# Editing a nanobody against a RelE family toxin

The target is a type II toxin-antitoxin system RelE family toxin from Ferroplasma acidiphilum.

Target sequence: MTFEIVLTNEAENFIKKCDKDIRNRILKSIRRLEDDPEIEKPLTSILTGLWSLRIVDYRAIYQIKNNKLTVVVIKIGHRKNVY

Starting nanobody (VHH), numbered sequentially along the chain: QVQLQESGGGLVQPGGSLRLSCAASGRTFSNYSMGWFRQAPGKGREFVASINGSGSSTDYTDSVKGRFTISRDNAKNTMYLQMNNLKPEDTATYYCARLLFAGSTDADYNVSHWGQGTQVTVSS

Co-folded model of the target and the binder:
Amino acid sequence: MTFEIVLTNEAENFIKKCDKDIRNRILKSIRRLEDDPEIEKPLTSILTGLWSLRIVDYRAIYQIKNNKLTVVVIKIGHRKNVY
Amino acid sequence: QVQLQESGGGLVQPGGSLRLSCAASGRTFSNYSMGWFRQAPGKGREFVASINGSGSSTDYTDSVKGRFTISRDNAKNTMYLQMNNLKPEDTATYYCARLLFAGSTDADYNVSHWGQGTQVTVSS
């Protein structure tokens, strides 16, 4: 079962500012969620319902919409300040 | 599941015009960035144009700027490429593509779905 990836404006704006090599690494990693959106562990506490994909020094915060077979990538940032 | 179907290709003389259409199936077309790529015989597939989900931002490869216009009609789930002043070097198979990110011309990681392609031939 394959999930569709959708980026928010905030996530797109982050990727737009990245150098080509970093951008390609981020996109390649995000595409892994198409086949396995639960590849990482879910976040807890006040962030319950969200997930964090590890991308070297970056993190992608995303939500899984199982009823729509959609992964919404909400935010991408450096791991120190993405939350 | 997203499926993409191009139409509108054909044979045209230099200086002529064609309008390509890409009908998309699936939900939430307005969330999707879209693009056009083309492939001439014996060459790799190259970026032509892209458009973000709302249609507010577009990008073009240099060789088509001022001649090609990408647009979308989200009510009809359709993307378009208006090609004016066509040249023999525009001859290629044109593919519509669903993009993860409209600002990247690299197809390998950025294209999630490809159409079947439509042939455009510019010859006198």

All structures and binding outcomes described here came from computational prediction, not from measurement.

## Val111 to Ala

The first candidate shortened Val111, a residue in the nanobody's CDR3 loop whose backbone formed a hydrogen bond with target Arg31. The edit was predicted to be tolerated, with essentially no change, and the starting design remained the current lead. Alanine kept the bond, as might be expected of an interaction made by the main chain.

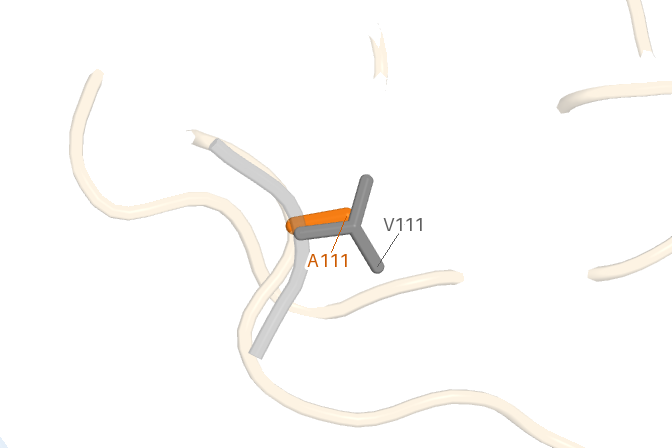
Val111 to Ala, with no target residue near enough to draw; close-ups show old side chains in gray, new ones in orange and target residues in blue. The close-ups each come from a single predicted structure, whose polar contacts are dashed; the text goes by what most predictions agree on, which may be fewer bonds.

## Leu100 to Thr, Tyr109 to Phe and Val111 to Ile

Alongside Val111, this candidate changed two other CDR3 residues: Leu100, which rested against target Ile5, Leu27 and Arg31, and Tyr109, which lay along the toxin's helical Asn24, Leu27 and Lys28. It was a far poorer predicted binder and could not be placed reliably on the target. A small, polar threonine may have covered the hydrophobic Ile5 and Leu27 poorly, but the three edits could not be separated.

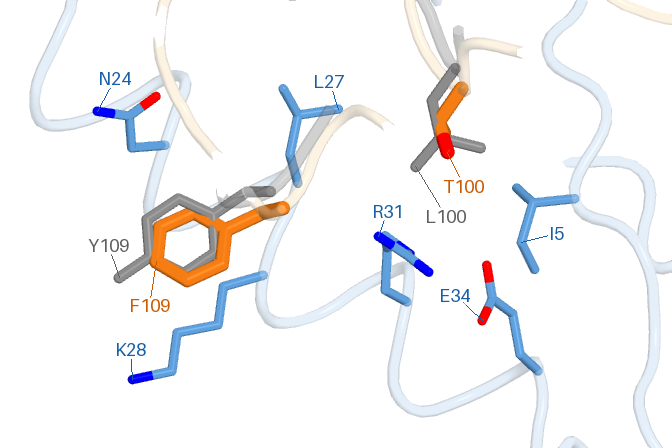
Leu100 to Thr and Tyr109 to Phe, with target Ile5, Asn24, Leu27, Lys28, Arg31 and Glu34.

## Phe101 to Arg

Phe101 in CDR3 sat among the toxin's helical residues Glu12, Ile15, Lys16 and Arg23. Replacing it with arginine was predicted to be severely damaging, and no dependable binding mode emerged. Although the site is lined with charged residues, the ring had probably been using Ile15 and the hydrocarbon stems of its neighbors. Arginine would also have brought a positive charge close to target Lys16 and Arg23.

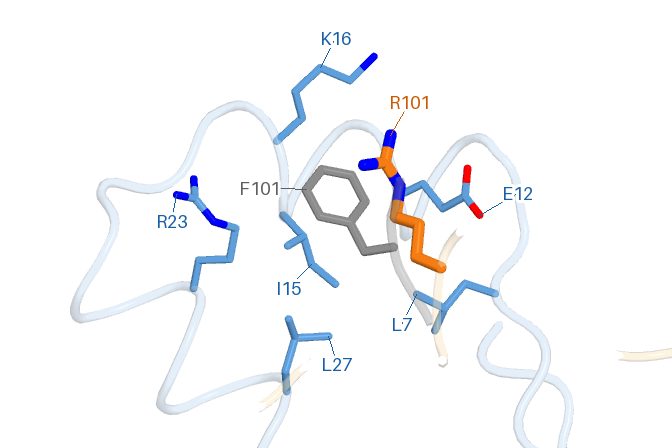
Phe101 to Arg, with target Leu7, Glu12, Ile15, Lys16, Arg23 and Leu27.

## Leu100 to Ser, Asp106 to Leu and Tyr109 to Phe

The next candidate altered both nanobody residues 100 and 109, which shared target Leu27, and replaced CDR3 Asp106, a hydrogen-bond partner of target Asn24. The result was a much poorer predicted binder with an uncertain position on the toxin. Serine offers little nonpolar surface, and a leucine side chain cannot form a hydrogen bond, so either loss could have contributed.

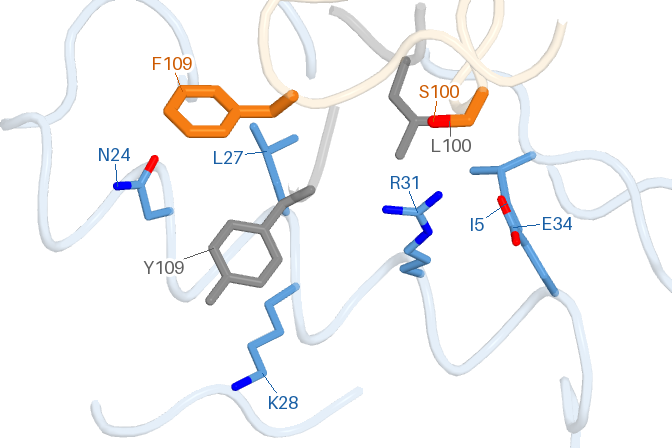
Tyr109 to Phe and Leu100 to Ser, with target Ile5, Asn24, Leu27, Lys28, Arg31 and Glu34.

## Leu100 to Ala, Asp106 to Gly and Tyr109 to Ser

The same three positions, which together reached target Ile5 and the helix from Asn24 to Arg31, all received small residues. This combination was predicted to be highly damaging, leaving no trustworthy model of the complex. It probably stripped away too much contact surface, and glycine may also have loosened the loop.

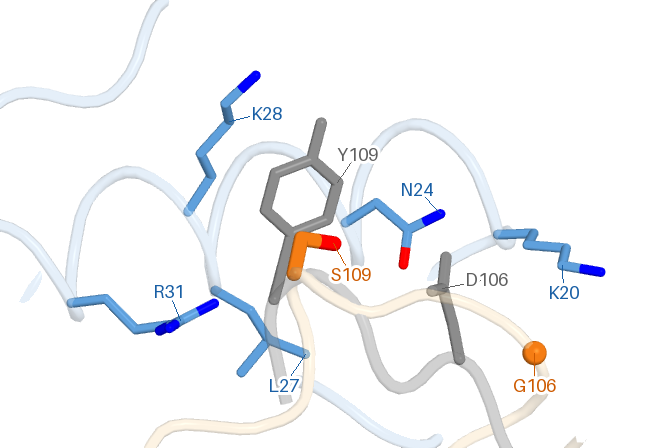
Tyr109 to Ser and Asp106 to Gly, with target Lys20, Asn24, Leu27, Lys28 and Arg31.

## Phe101 to Ile, Asn110 to Leu and Ser112 to Glu

Here the ring beside target Ile15 became a branched aliphatic group. Further along CDR3, Asn110 had touched target Leu27, while Ser112 had only grazed target Arg31 and Glu34. The candidate was a far poorer predicted binder. It had no reliable placement, so there were no new contacts to show which edit was responsible.

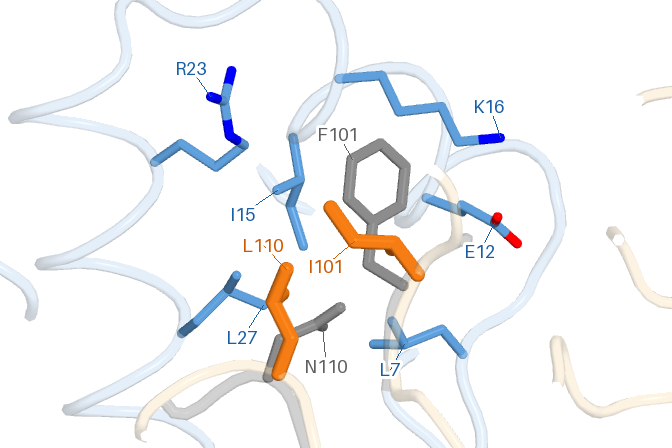
Phe101 to Ile and Asn110 to Leu, with target Leu7, Glu12, Ile15, Lys16, Arg23 and Leu27.

## Phe101 to Met and Tyr109 to Val

Two aromatic CDR3 residues were exchanged for nonaromatic ones: Phe101 in the site around target Ile15, and Tyr109 against target Asn24, Leu27 and Lys28. The pair was predicted to be advantageous, and both edits were carried forward in the current lead.

Met101 kept the ring's partners and also reached target Leu27, while Val109 retained target Asn24 and Leu27. Nanobody Ala102 gained a backbone hydrogen bond to target Glu12. Nanobody Thr105 bonded to target Arg23 and touched Leu27, a contact that nanobody Asn110 lost. The less bulky side chains may have let the loop settle more closely, although neither edit could be credited alone.

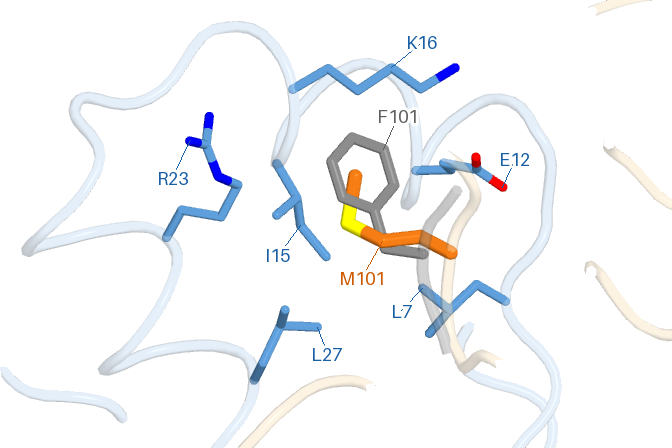
Phe101 to Met, with target Leu7, Glu12, Ile15, Lys16, Arg23 and Leu27.

## Leu100 to Trp and Asp106 to Leu

In the current lead, Leu100 contacted target Leu27 and Arg31, and Asp106 made a salt bridge with target Lys20 as well as its bond to Asn24. Changing both gave a much poorer predicted binder whose orientation was unresolved. Tryptophan may have been too large for the site, while leucine gave up the aspartate's polar interactions.

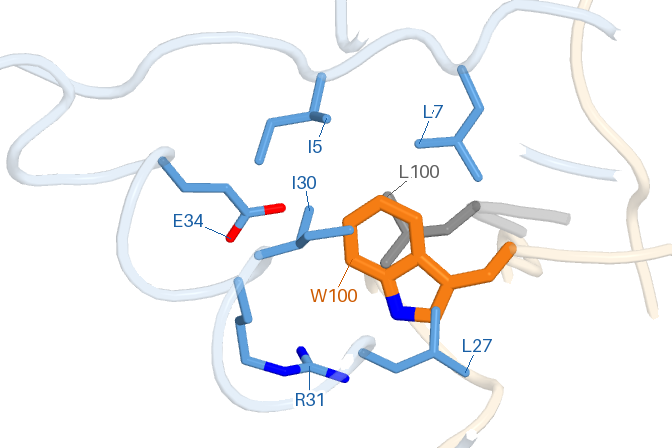
Leu100 to Trp, with target Ile5, Leu7, Leu27, Ile30, Arg31 and Glu34.

## Arg27 to Asp

This edit reversed the charge of Arg27 in CDR1, which made only glancing contact with target Lys68. It was predicted to be very damaging, and the complex could no longer be modelled with confidence. So slight a contact did not explain the result, though repulsion from nearby target Glu4 was one possibility.

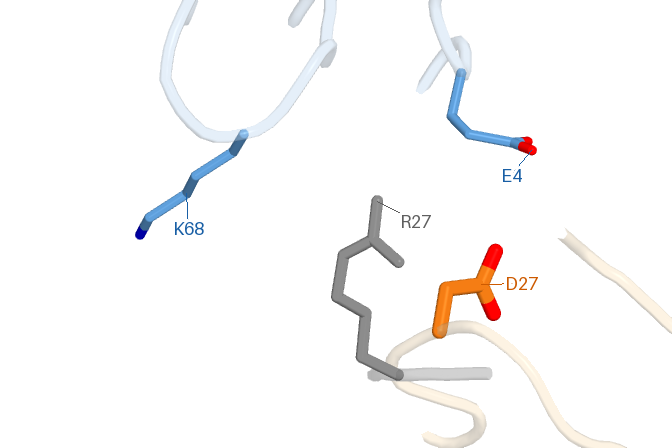
Arg27 to Asp, with the candidate laid onto the earlier design's pose and target Glu4 and Lys68 drawn.

## Met101 to Ile

Met101 lay against target Glu12, Ile15, Lys16, Arg23 and Leu27. With isoleucine in its place, the nanobody was a better predicted binder and became the current lead.

Ile101 touched the same residues, and nanobody Thr105 lost its contact with target Leu27, so extra contacts did not account for the gain. A branched, less flexible side chain may simply have fitted at a lower cost in mobility. The result also suggested that the earlier loss with Ile101 had arisen from its companion edits or the different loop around it.

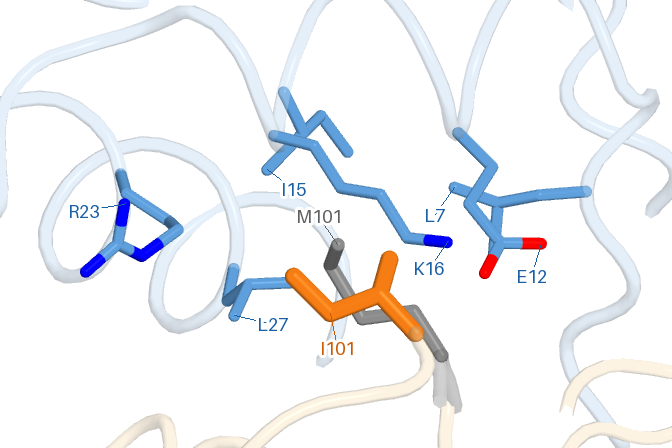
Met101 to Ile, with target Leu7, Glu12, Ile15, Lys16, Arg23 and Leu27.

## Arg27 to Lys and Ile101 to Trp

Nanobody Arg27 now formed a salt bridge with Glu4 on a target strand, and Ile101 occupied the site between target Ile15 and Leu27. Together, lysine and tryptophan were predicted to be strongly damaging.

Lys27 found no lasting partner. Trp101 kept the isoleucine's neighbors, but nanobody Ala102 lost its bond to target Glu12, and Thr105 moved from target Arg23 to Asn24. The large ring may have displaced the adjoining loop, and the missing salt bridge could have added to the cost.

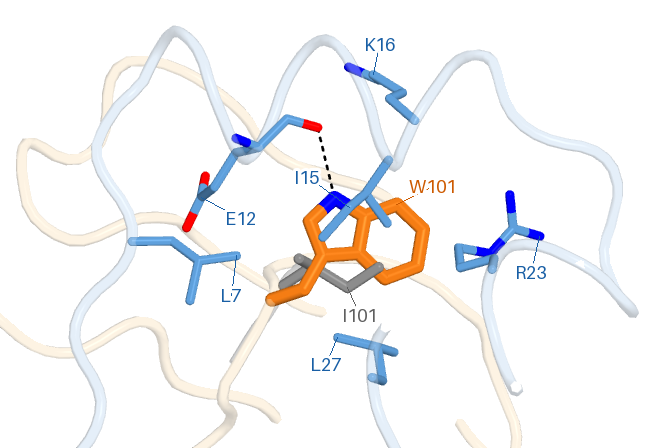
Ile101 to Trp, with target Leu7, Glu12, Ile15, Lys16, Arg23 and Leu27.

## Leu100 to Phe and Ser112 to Gly

Leu100 spanned target Ile5, Leu27 and Arg31, whereas Ser112 lay at the fringe near target Arg31 and Glu34. This candidate was a poorer predicted binder than the current lead. Phe100 kept target Ile5 and Arg31 but lost Leu27, and Gly112 merely brushed target Arg31. The ring may have given up a hydrophobic contact without compensation, or glycine may have made the loop too mobile.

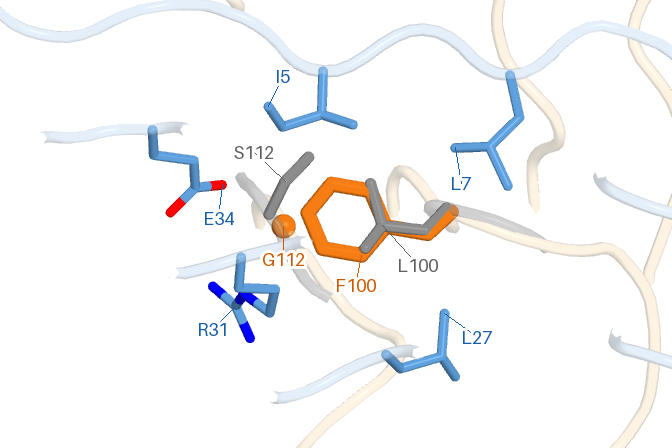
Leu100 to Phe and Ser112 to Gly, with target Ile5, Leu7, Leu27, Arg31 and Glu34.

## Arg27 to Tyr, Leu100 to Tyr and Ala107 to Pro

Tyrosines replaced Arg27, the salt-bridge partner of target Glu4, and Leu100, the neighbor of target Ile5, Leu27 and Arg31. Proline replaced CDR3 Ala107, which had no consistent target contact. The combination was predicted to be advantageous, and all three edits entered the current lead.

Tyr100 lay against target Ile5, Arg31 and Glu34 and hydrogen-bonded to the latter two. Tyr27 hardly reached target Glu4, but CDR1 Thr28 and Asn31 gained hydrogen bonds to it. Meanwhile, nanobody Arg98 and Val111 lost their bonds to target Ile5 and Arg31, respectively. Tyrosine's hydroxyl plausibly suited the charged rim of the site at position 100, and Pro107, still without a steady partner, may have stiffened the loop. Their separate contributions remained unknown.

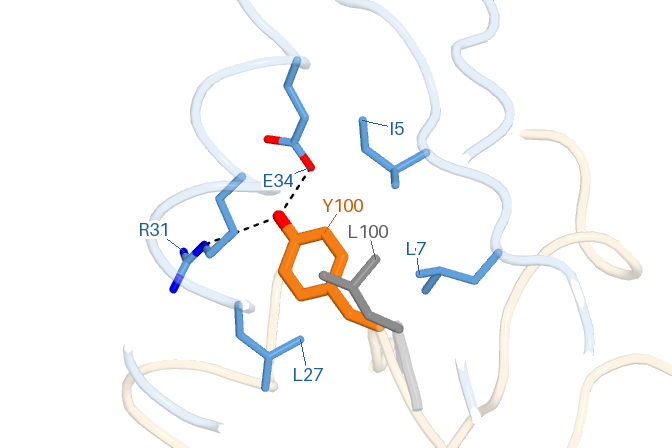
Leu100 to Tyr, with target Ile5, Leu7, Leu27, Arg31 and Glu34.

## Thr28 to His, Ala102 to Asn and Val109 to Glu

Nanobody Thr28 bonded to target Glu4, and the backbone of Ala102 to target Glu12. Val109 lay along target Asn24, Leu27 and Lys28, with a backbone bond to Arg31. The three edits were predicted to be tolerated but brought no clear gain, so they were not retained.

His28 preserved the bonds to target Glu4, Asn102 added a backbone bond to target Lys16, and Glu109 formed a salt bridge with target Arg31. Nanobody Asp108 paired with target Lys20 but lost its backbone bond to Arg31, and Thr105 lost its bond to target Arg23. Gains and losses may have cancelled, particularly since exposed salt bridges compete with water.

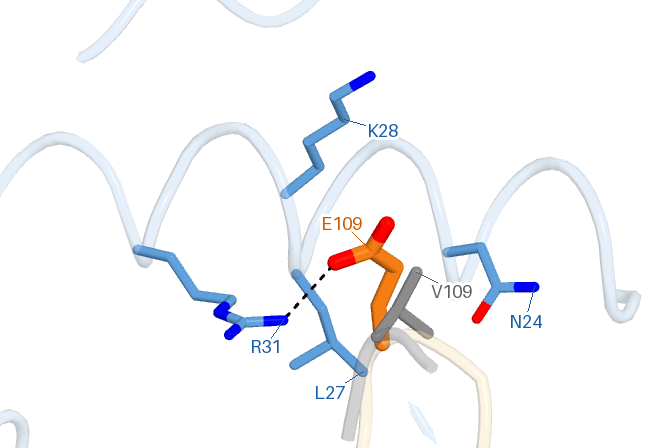
Val109 to Glu, with target Asn24, Leu27, Lys28 and Arg31.

## Tyr32 to Arg, Tyr100 to His and Asp106 to Met

Tyr32 in CDR1 rested on target Glu4 and bonded to the backbone of Ile5. It was replaced along with Tyr100, the partner of target Arg31 and Glu34, and Asp106, by now only lightly touching target Asn24. A far poorer predicted binder resulted, with no credible docking arrangement. Removing both tyrosines probably weakened the hold on strand and helix at once.

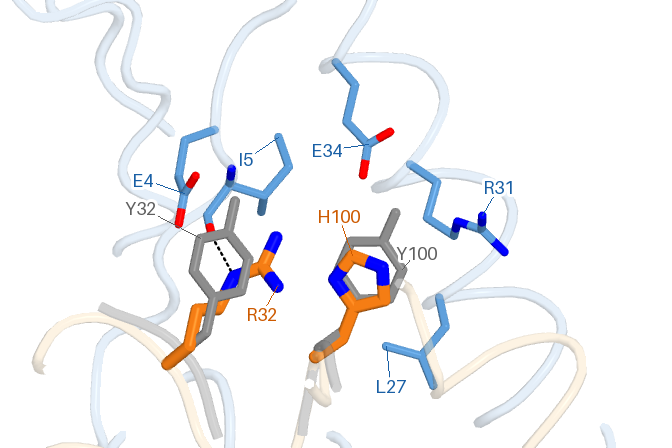
Tyr100 to His and Tyr32 to Arg, with target Glu4, Ile5, Leu27, Arg31 and Glu34.

## Tyr100 to Phe, Ile101 to Phe and Thr105 to Gly

This candidate removed the hydroxyl from Tyr100, which bonded to target Arg31 and Glu34. It also enlarged Ile101, beside target Glu12, Ile15 and Leu27, and removed the Thr105 side chain, which bonded to target Arg23. These edits were predicted to be severely damaging.

Both phenylalanines made extensive contact, but Phe100 lacked the tyrosine's hydrogen bonds and Gly105 had no stable partner. Added nonpolar contact apparently could not make up for the lost polar interactions.

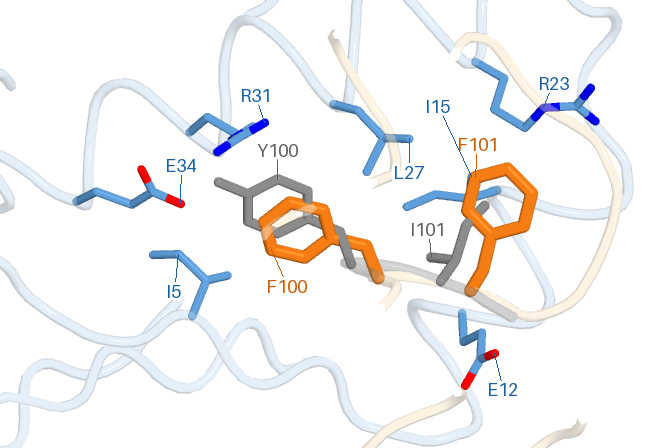
Ile101 to Phe and Tyr100 to Phe, with target Ile5, Glu12, Ile15, Arg23, Leu27, Arg31 and Glu34.

## Tyr32 to Glu, Tyr100 to Ser and Thr105 to Ile

These edits replaced the nanobody's contacts with the target strand at Glu4 and Ile5, with helical Arg31 and Glu34, and with Arg23. The candidate was a much poorer predicted binder.

The nanobody shifted on the toxin. Glu32 only skimmed target Arg31, Ser100 touched target Leu27 and made a backbone bond to Arg31, and Ile105 met target Leu7. Nanobody Thr28 and Asn31 lost their bonds to target Glu4. An acid placed beside Glu4, together with the loss of both rings, may have driven the shift.

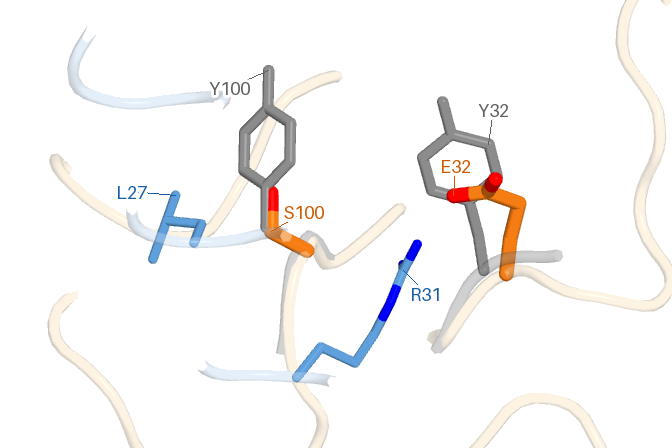
Tyr100 to Ser and Tyr32 to Glu, with the old binder laid onto the new pose and target Leu27 and Arg31 drawn.

## Tyr32 to Pro and Val111 to Thr

Proline replaced Tyr32, which held target Glu4 and the Ile5 backbone, and threonine replaced Val111, now in marginal contact with target Arg31. The pair was predicted to be highly damaging.

Pro32 made no persistent contact. Nanobody Asn31 lost target Glu4 and Val6, and Tyr100 no longer lay against target Glu34. Backbone-mediated bonds returned between nanobody Thr111 and target Arg31, and between nanobody Arg98 and target Ile5, but did not compensate. Proline was the likelier cause, since it removed the ring and could have distorted CDR1.

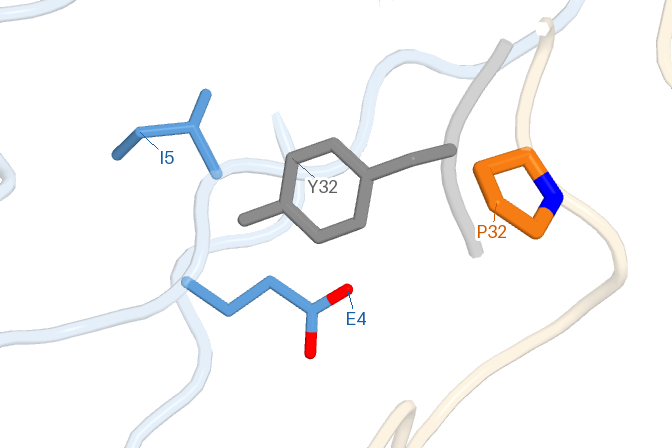
Tyr32 to Pro, with target Glu4 and Ile5.

## The final design

The best design carried Arg27 to Tyr, Leu100 to Tyr, Phe101 to Ile, Ala107 to Pro and Tyr109 to Val. It was a far better predicted binder than the starting nanobody, and its interface was modelled with confidence.

Final sequence: QVQLQESGGGLVQPGGSLRLSCAASGYTFSNYSMGWFRQAPGKGREFVASINGSGSSTDYTDSVKGRFTISRDNAKNTMYLQMNNLKPEDTATYYCARLYIAGSTDPDVNVSHWGQGTQVTVSS

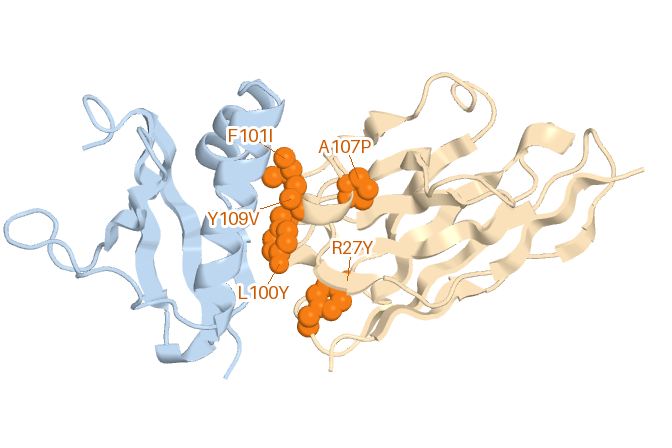
The final complex, with the target in pale blue, the nanobody in pale orange and side chains that differ from the start as orange spheres.

## What the predictions favored

The predictions favored a nanobody that held the toxin's strand with CDR1 and its helices with CDR3. In CDR1, Thr28 and Asn31 supplied hydrogen bonds to target Glu4, while Tyr32 provided a ring against that residue and a bond to the Ile5 backbone. In CDR3, position 100 did best with tyrosine, combining nonpolar contact at target Ile5 with hydrogen bonds to Arg31 and Glu34, although it was never tested alone. The clearest preference was for a medium-sized aliphatic residue at position 101, with isoleucine ahead of methionine beside target Ile15 and Leu27. A small hydroxyl-bearing residue at 105 served target Arg23, and a compact valine at 109 covered target Leu27, though glutamate was tolerated there in combination.

The predictions argued against arginine at nanobody position 101 and aspartate at 27. With less certainty, because the edits came in groups, they also disfavored tryptophan at 100 or 101, small residues at 100, and the replacement of Tyr32 or Thr105. Additional contacts alone did not ensure a better predicted binder, and the favored designs fitted the hydrophobic patch around target Ile15 and Leu27 while keeping hydrogen bonds to its charged rim.